# Reading a minibinder's interface with a MoaD/ThiS family protein

The starting design is a 64-residue helical minibinder that rests its second and fourth helices against a bacterial MoaD/ThiS family protein. Every structure and binding outcome here is a computed prediction, and none has been measured.

Target sequence: MLIETIMITVNVSLYGSLARFGGGKHVAQTDVKVIPGSGKHELLQLLGIPEAERGYLFINAVLCEVPGISTNANELFNDGDHVGIFSVDRLYPYQYRDGLPISAGLKETLDKLGAMHHSYQKN

Starting design: MDLAELYRNEKDEKKRQDYMREILDRVMRAEADDLKDLVDIAKKSGSPSIATFSYNRIYDLKNQ

This is the structural model for those sequences.
């Protein structure tokens, strides 16, 4: 009970078909209250967003998740953080290779999978 | 010089990523009154990724 007096607010924007999880058609914005120590994985579960529909996920405009790839990293929220979540049909695969700012956790995952291939690569 | 032009003209990769983060933040927070700004961002940045994000946002805002 005492820990419930300390909640943080995450400003969530849902784009495309994901807007329905926030009551919108193509765009929804909603504030979500979470306990300290909550991260992106808890948020996705709380919103009920299926993994198959989750496209790019940004925290404060830093890319943290991409479609078709699950990361183990769980970037934790601070009060007032903004999360933008696109449906899989809004962006093309591998678009993140065009110099987007990405989180350390996503970079590690993409490096392990060889998915950070730049145009400089030799065959 | 506006943010999209700063990004387009910046040669230092770390600074370019900082500008791109700021542009993406603006694009993601955009509302219906910002459609002209989104078009300008898409046209001026020189980045296909920024343009794709901006045009997707424009479509969604026009059809929300």
């Amino acid at each position: 009970m005492l820990i419930e007096t300390i909640m943080i607010t995450v400003n969530v924007s849902l784009y495309g078909s994901l807007a329905r999880f926030g009551g919108g058609k193509h765009v929804a914005q909603t504030d979500v209250k979470v306990i300290p120590g909550s991260g992106k994985h808890e948020l996705l579960q709380l919103l009920g967003i299926p993994e198959a529909e989750r496209g790019y996920l940004f925290i404060n405009a830093v890319l943290c998740e991409v479609p078709g790839i699950s990361t183990n990293a769980n970037e934790l929220f601070n009060d007032g953080d903004h999360v933008g979540i696109f449906s899989v049909d809004r962006l093309y695969p591998y678009q993140y290779r065009d110099g987007l700012p990405i989180s350390a956790g996503l970079k590690e995952t993409l490096d392990k999978l060889g998915a950070m291939h730049h145009s400089y690569q030799k065959n | 010089m506006d943010l999209a032009e700063l990004y387009r003209n910046e040669k230092d990769e770390k600074k370019r990523q900082d500008y791109m983060r700021e542009i993406l933040d603006r694009v993601m927070r955009a509302e219906a009154d910002d459609l002209k700004d989104l078009v300008d961002i898409a046209k001026k940045s020189g980045s296909p990724s920024i343009a794709t994000f901006s045009y997707n946002r424009i479509y969604d805002l026009k059809n929300q």

On helix 2, binder M20 lies against target G99, L100 and P101, while R21 hydrogen-bonds to the backbone of target N60. Binder M28 meets a mostly hydrophobic patch on the target's strands, around Y15, F58 and F86. On helix 4, F53 shares that patch, and D60 forms a salt bridge with target R90. Binder S47 and S49 hydrogen-bond to target D98.

All replacements are in the binder. Each trial starts from, and is compared with, the working design, meaning the best one so far.

## Trial 1: E31G and N56Y

In what direction, if any, would E31G with N56Y move binding to the target? Upward, the prediction says, and this becomes the working design.

On helix 4, N56 touches target R90 and hydrogen-bonds to its backbone. Tyrosine spreads across target F86, R90 and L91 and bonds to the L91 backbone instead. In the loop, E31 only grazes target Q29, and glycine makes no lasting contact. The ring's broader coverage is a plausible source of the gain, though the replacements are not tested separately.

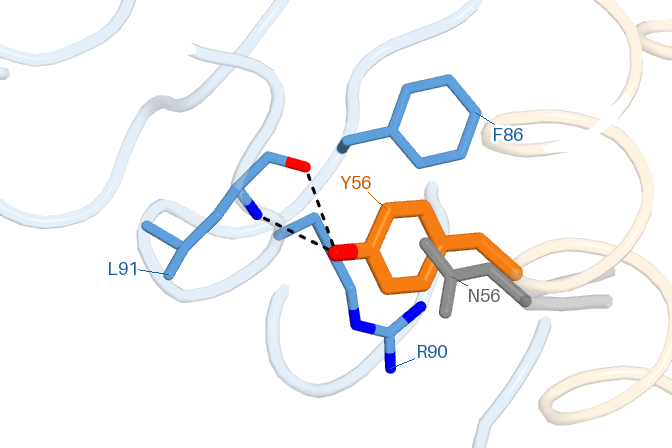
N56Y is shown with target F86, R90 and L91, with the old side chain gray, the new one orange and target residues blue. Throughout, dashed lines are the polar contacts of just the one model drawn; some don't hold up in repeat predictions, and the text doesn't count them.

## Trial 2: D25M

Would the D25M variant bind the target less well than the working design? Yes, it is predicted to bind far less well, so D25 stays.

This helix 2 aspartate only brushes target N60 and A61, whereas methionine presses against both. Elsewhere, binder D60 loses a hydrogen bond to the target G16 backbone, and Q64 leaves target V27. The longer side chain may nudge the binder out of position, but these changes hardly explain so large a drop.

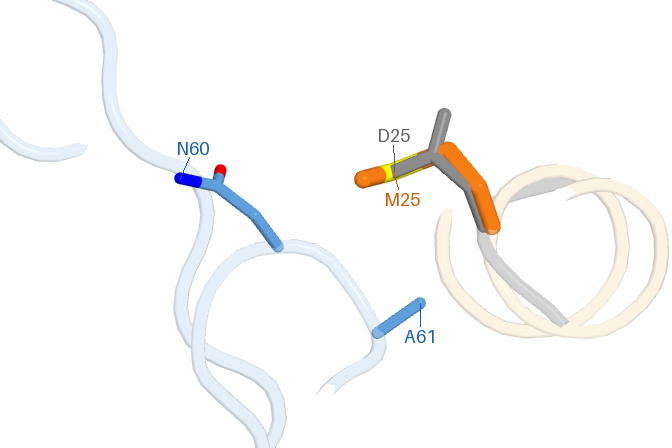
D25M is shown beside target N60 and A61.

## Trial 3: Y56L

Should Y56L be avoided? Yes, predicted binding drops, and the tyrosine is kept.

Leucine still meets target F86 and R90 but loses both the contact with L91 and the hydrogen bond to its backbone. Binder S49 also loses some contact with target Y92. Being hydrophobic is apparently not enough at position 56, where a large ring can reach farther.

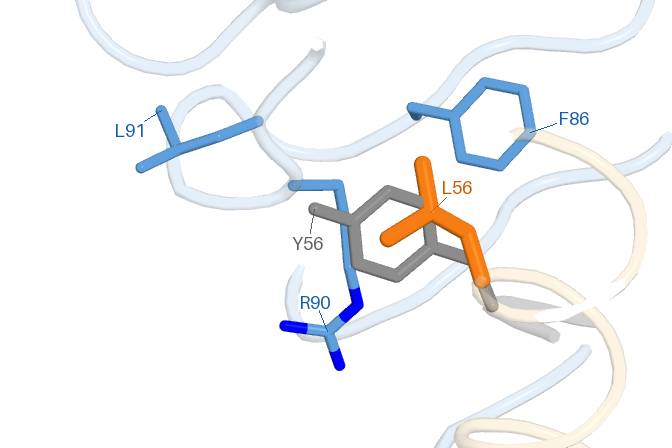
Y56L is shown with target F86, R90 and L91.

## Trial 4: R57V

Which way, if at all, would R57V move binding? Upward in the prediction, and valine joins the working design.

Both side chains rest against target Y15 and F86 from helix 4. The differences appear at binder M28, which gains backbone hydrogen bonds to target S13 and H82 and touches target A61. Trading a long, charged side chain for a compact hydrophobic one probably suits this aromatic surface and lets helix 2 settle closer.

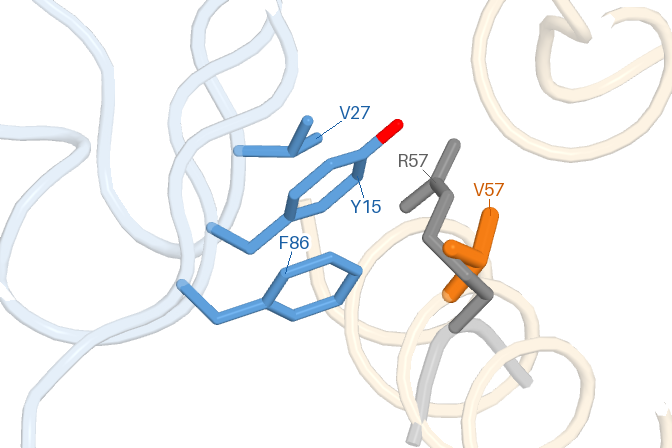
R57V is shown with target Y15, V27 and F86.

## Trial 5: M28S and Y56H

Would a variant with M28S and Y56H bind less well than the working design? Yes, the modelled binding is weaker, and neither replacement is kept.

Serine retains target F58 and the backbone bond to Y15, but gives up A61, F86 and the bonds to S13 and H82. Histidine touches the same target residues as tyrosine, without the hydrogen bond to L91. Both replacements shrink a side chain beside target F86, so either could be responsible.

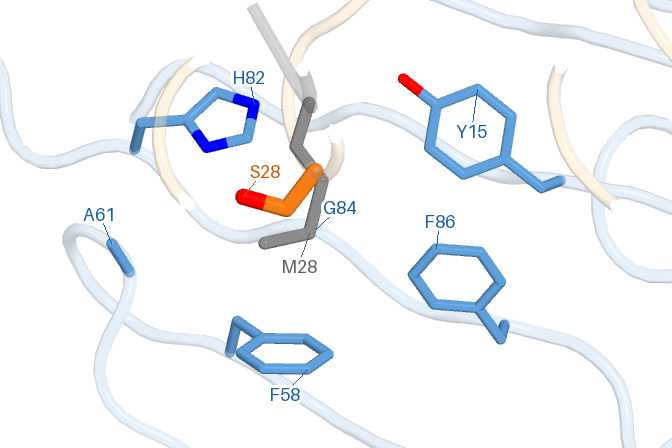
M28S is shown with target Y15, F58, A61, H82, G84 and F86.

## Trial 6: Y56W

Should Y56W be avoided? Not necessarily; it is predicted to be neutral, and the working design keeps its tyrosine.

Tryptophan covers target F86, R90 and L91 and extends to Y92 and the target's own Y56. It lacks the hydrogen bond to L91, so that bond seems dispensable when a larger ring supplies more surface.

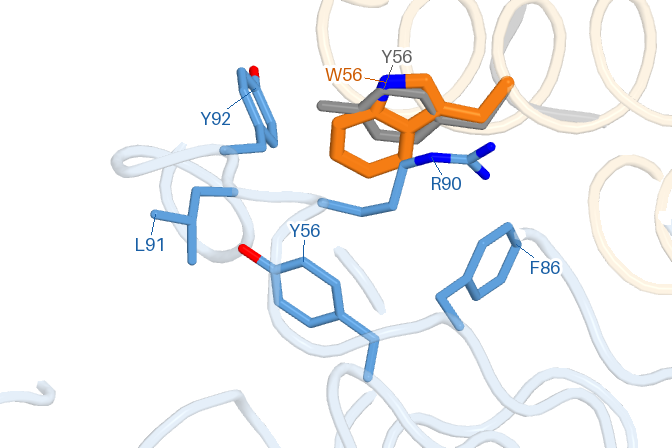
Y56W is shown with target Y56, F86, R90, L91 and Y92.

## Trial 7: M20K and G31S

In what direction would M20K with G31S move binding? In neither; predicted binding stays put, as does the working design.

M20 lies along the target loop from D98 to P101. Lysine keeps P101, forms a salt bridge with D98 and hydrogen-bonds to the G99 backbone, while binder Q17 loses its hold on that loop. Position 31 only skims target Q29 with either residue. The new polar contacts may simply offset those lost.

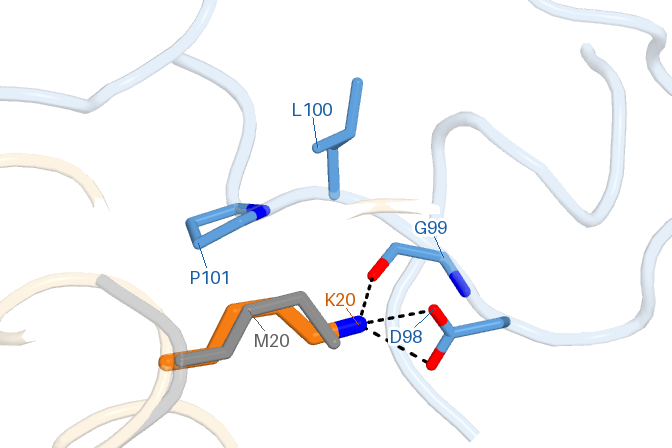
M20K is shown with target D98, G99, L100 and P101.

## Trial 8: M28Q and R29L

Would the M28Q and R29L variant bind less well? Yes, far less well by prediction, and both replacements are dropped.

In the working design, M28 covers target F58, A61 and F86, while R29 leans on target H82 and hydrogen-bonds to N11 and the G80 backbone. The variant cannot be placed reliably on the target, so its contacts are unknown. Putting a polar group on a hydrophobic patch and removing arginine's hydrogen-bonding group could each do harm.

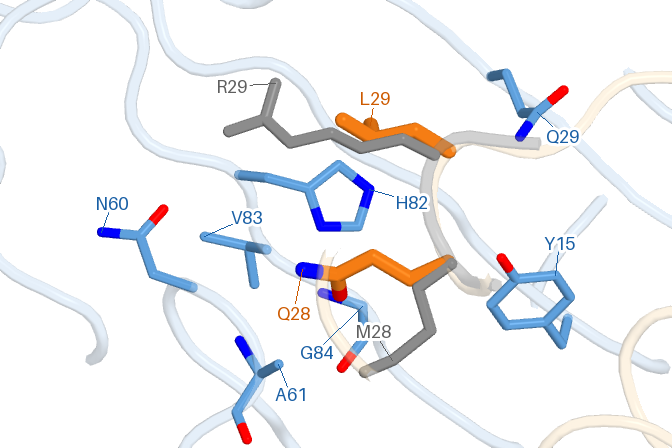
M28Q and R29L are shown near target Y15, Q29, N60, A61, H82, V83 and G84, with the variant laid onto the earlier design's pose.

## Trial 9: M20E and Y56I

Should the pairing of M20E and Y56I be avoided? Yes, computed binding falls, and the working design stands.

Glutamate keeps target L100 and P101 but loses G99 and D98, whose negative charge may repel it. Binder S47 also loses its bond to D98. Isoleucine, like leucine earlier, fails to reach target L91. That shortfall might account for the result alone, leaving glutamate's share uncertain.

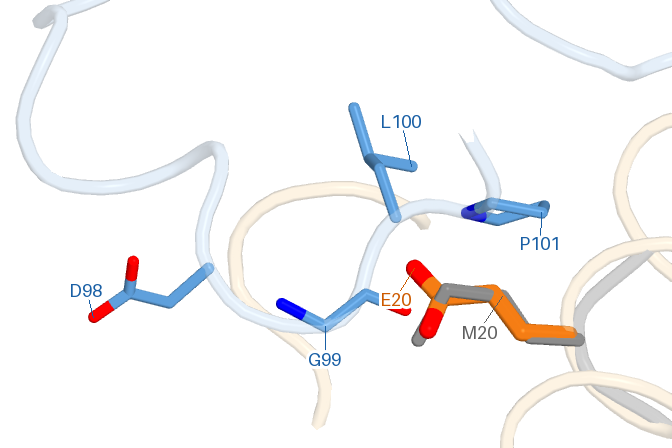
M20E is shown with target D98, G99, L100 and P101.

## Trial 10: R21K

Which way, if any, would R21K shift binding? The prediction shows no real shift, and arginine remains.

Lysine preserves the hydrogen bond to the target N60 backbone and the contacts with A61 and V62, losing only P101. A long, flexible side chain with a positively charged tip appears to be sufficient here.

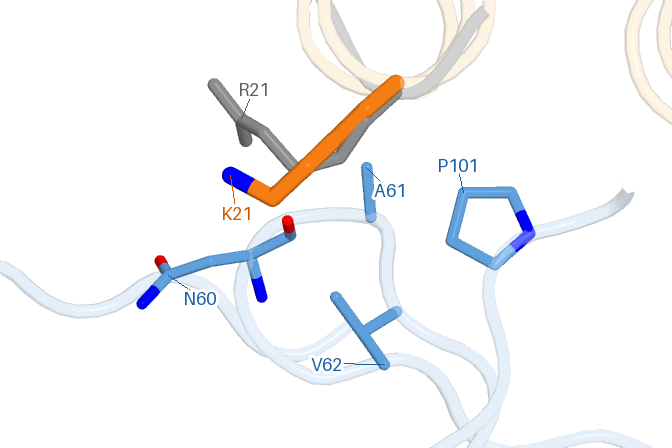
R21K is shown with target N60, A61, V62 and P101.

## Trial 11: R21Y

Would the R21Y variant bind less well than the working design? Yes, it is expected to bind much more weakly and is set aside.

No dependable bound arrangement emerges. Arginine runs past target A61, V62 and P101 to bond with the N60 backbone, and a broad, stiff ring probably cannot follow the same path.

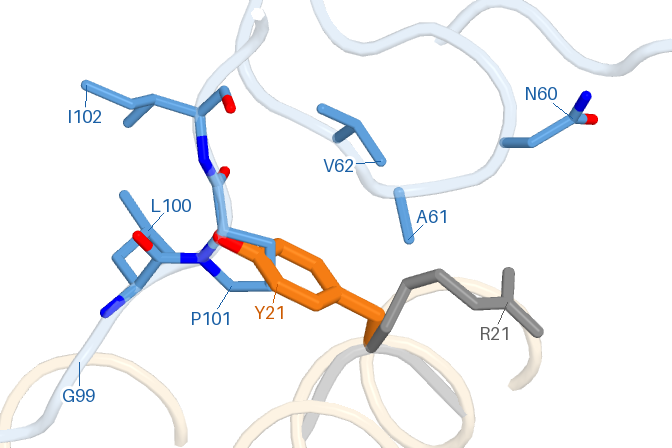
R21Y is shown near target N60, A61, V62 and G99 through I102, with the variant laid onto the earlier design's pose.

## Trial 12: R21Y and L24I

Should R21Y with L24I be avoided? Yes, predicted binding drops sharply, so neither is adopted.

The variant's placement is again uncertain. In the working design, L24 on helix 2 has only glancing contact with target A61 and L100. Since R21Y causes a large loss alone, this trial shows only that isoleucine does not rescue it.

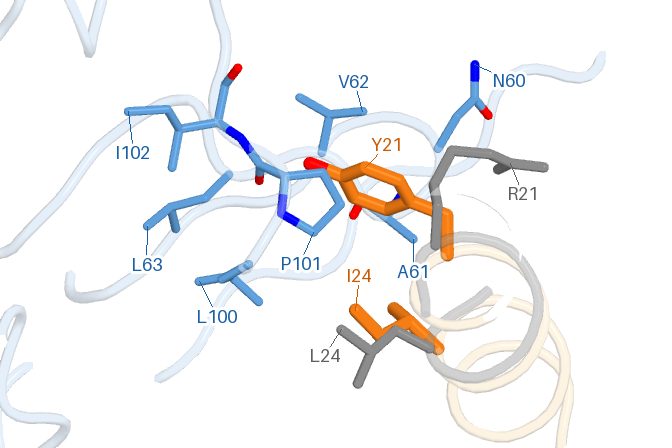
R21Y and L24I are shown near target N60 through L63 and L100 through I102, with the variant laid onto the earlier design's pose.

## Trial 13: F53I and L61M

In what direction would F53I with L61M move binding? Downward in the model, leaving the working design unchanged.

F53 nestles among target Y56, F58, F86 and Y92, all aromatic, whereas isoleucine reaches only F58. Binder Y56 also loses target F86 and its bond to L91. Near the end of helix 4, methionine makes firmer contact with target V27 than L61 does. Losing the ring at 53 is the likelier cause, though it is not isolated.

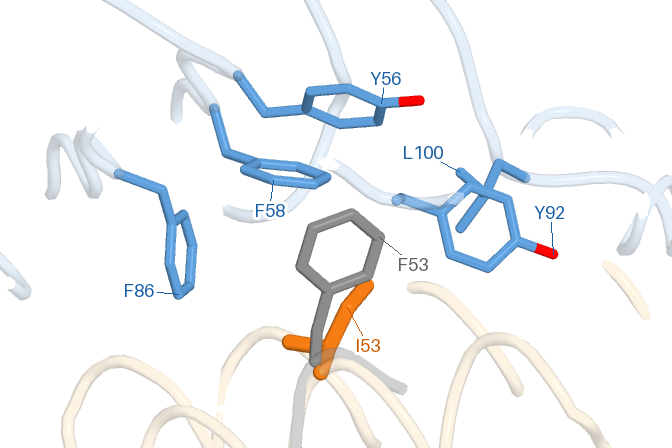
F53I is shown with target Y56, F58, F86, Y92 and L100.

## Trial 14: P48K

Would the P48K variant bind less well? No, it is predicted to bind about as well, and proline stays.

At the start of helix 4, P48 touches target Y96 and D98. Lysine keeps Y96 and makes a backbone hydrogen bond to D98, but no salt bridge. Its charge seems to add little here.

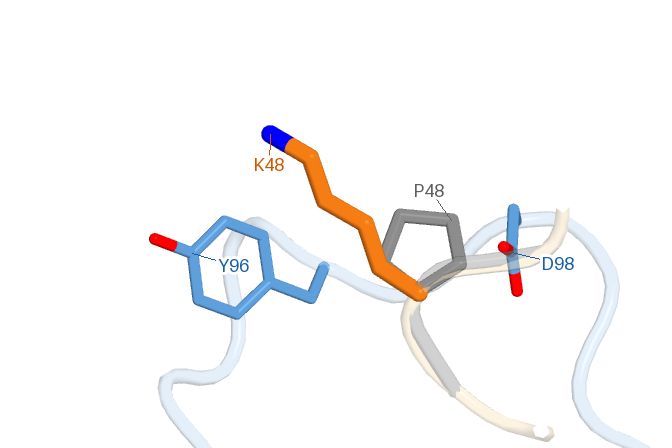
P48K is shown with target Y96 and D98.

## Trial 15: S47E and Q64A

Should S47E with Q64A be avoided? Yes, modelled binding weakens, and both are discarded.

In the loop before helix 4, S47 hydrogen-bonds to target D98. Glutamate loses that bond and brings a like charge nearby, while binder M20 and P48 also lose contact with D98. At the chain's end, alanine scarcely reaches target V27, which Q64 rests against. Charge repulsion is plausible, but either replacement may contribute.

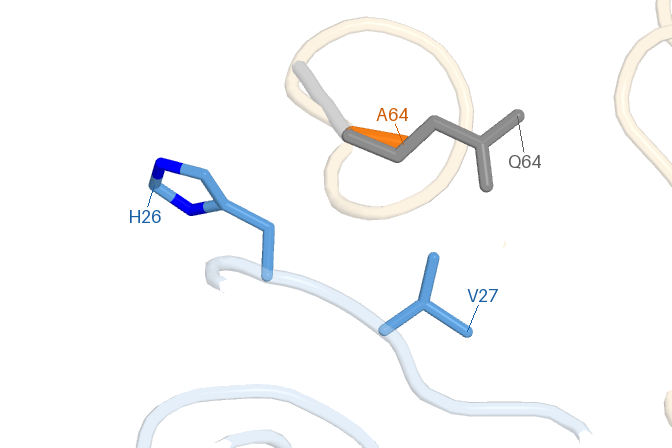
Q64A is shown with target H26 and V27.

## Trial 16: R21V and D60Y

Which way, if any, would R21V with D60Y move binding? Steeply downward, by prediction, so the working design is retained.

The binder shifts on the target, and neither new residue holds a stable contact. Valine cannot supply the side-chain hydrogen bond that R21 makes to target N60. Binder D60 gives up its salt bridge with target R90, its bond to the G16 backbone and its contacts with Y15 and H26. Polar anchors vanish from both helices together, so their separate costs are unknown.

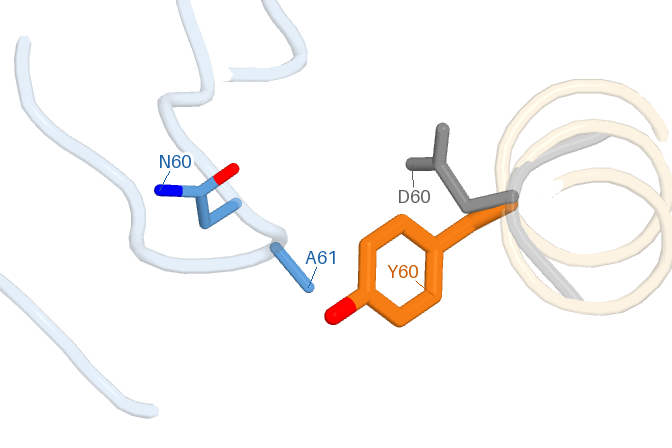
D60Y is shown with target N60 and A61, with the old binder laid onto the new pose.

## Trial 17: Y7M and Y56W

Would the Y7M and Y56W variant bind less well than the working design? No, about as well in the prediction, and neither is carried forward.

On helix 1, Y7 only grazes target D98, and methionine finds no lasting partner. Tryptophan again trades the L91 hydrogen bond for contact with target Y56 and Y92. As Y56W is neutral alone, Y7M appears to matter little.

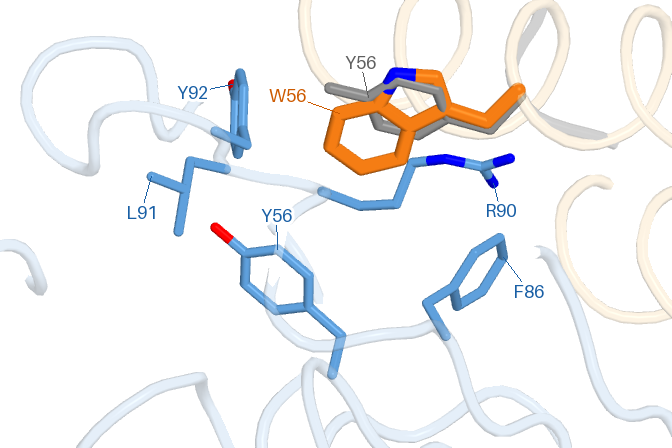
Y56W is shown with target Y56, F86, R90, L91 and Y92.

## Trial 18: M28F and L61K

Should M28F with L61K be avoided? Yes, predicted binding declines, and neither is kept.

Phenylalanine holds methionine's contacts with target F58, A61 and F86 and adds packing against H82, but the backbone bond to S13 disappears. Binder R29 also loses its bond to target N11. Lysine hydrogen-bonds to target Q29, which L61 only skims. The rigid ring may fit less comfortably than methionine, but the contacts do not settle the cause.

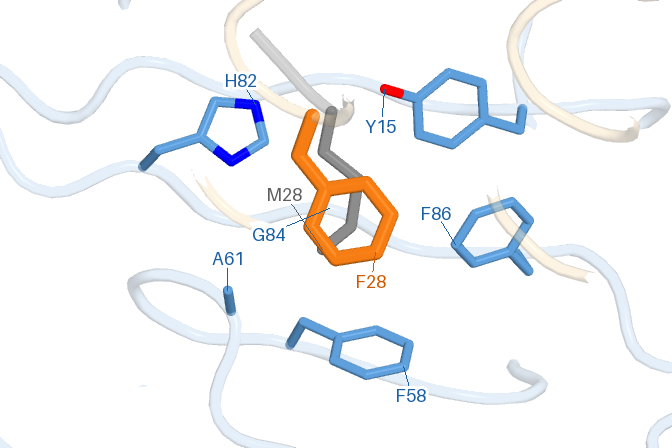
M28F is shown with target Y15, F58, A61, H82, G84 and F86.

## What this target wants from a binder

The best design overall comes from trial 4 and carries E31G, N56Y and R57V. It is predicted to bind far better than the starting design, with a confidently modelled interface.

Final design: MDLAELYRNEKDEKKRQDYMREILDRVMRAGADDLKDLVDIAKKSGSPSIATFSYYVIYDLKNQ

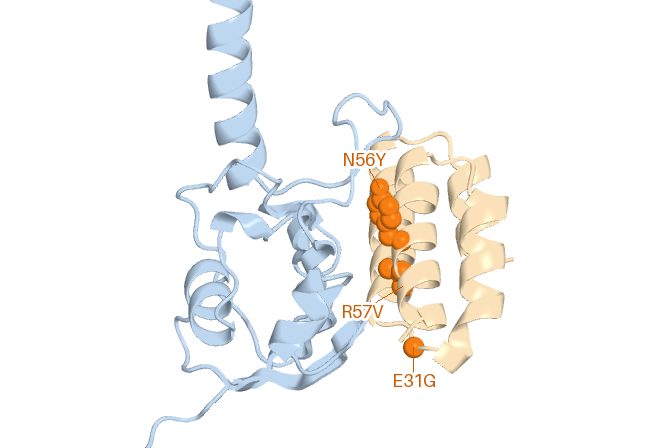
The whole final complex is shown with the target pale blue, the binder pale orange and the side chains that differ from the start as orange spheres.

The predictions favor hydrophobic coverage of the target's aromatic patch around Y15, F58 and F86. Binder position 56 does best with tyrosine or tryptophan, large enough to reach target L91, and position 57 prefers compact valine to arginine. F53 and M28 also look worth keeping, although they are only replaced in paired trials.

Around that patch, the predictions favor well-placed polar side chains, most clearly arginine or lysine at binder position 21, bonding to the target N60 backbone. Paired trials also suggest keeping binder R29 near target N11 and G80, S47 beside target D98, and D60 opposite target R90. Positions 7, 20, 31 and 48 tolerate some change without a predicted gain.

The clearest things to avoid, by prediction, are tyrosine at 21, methionine at 25 and leucine at 56, with acidic residues near target D98 also suspect. Added contact does not by itself improve predicted binding, so a replacement should be judged by what happens across both helices.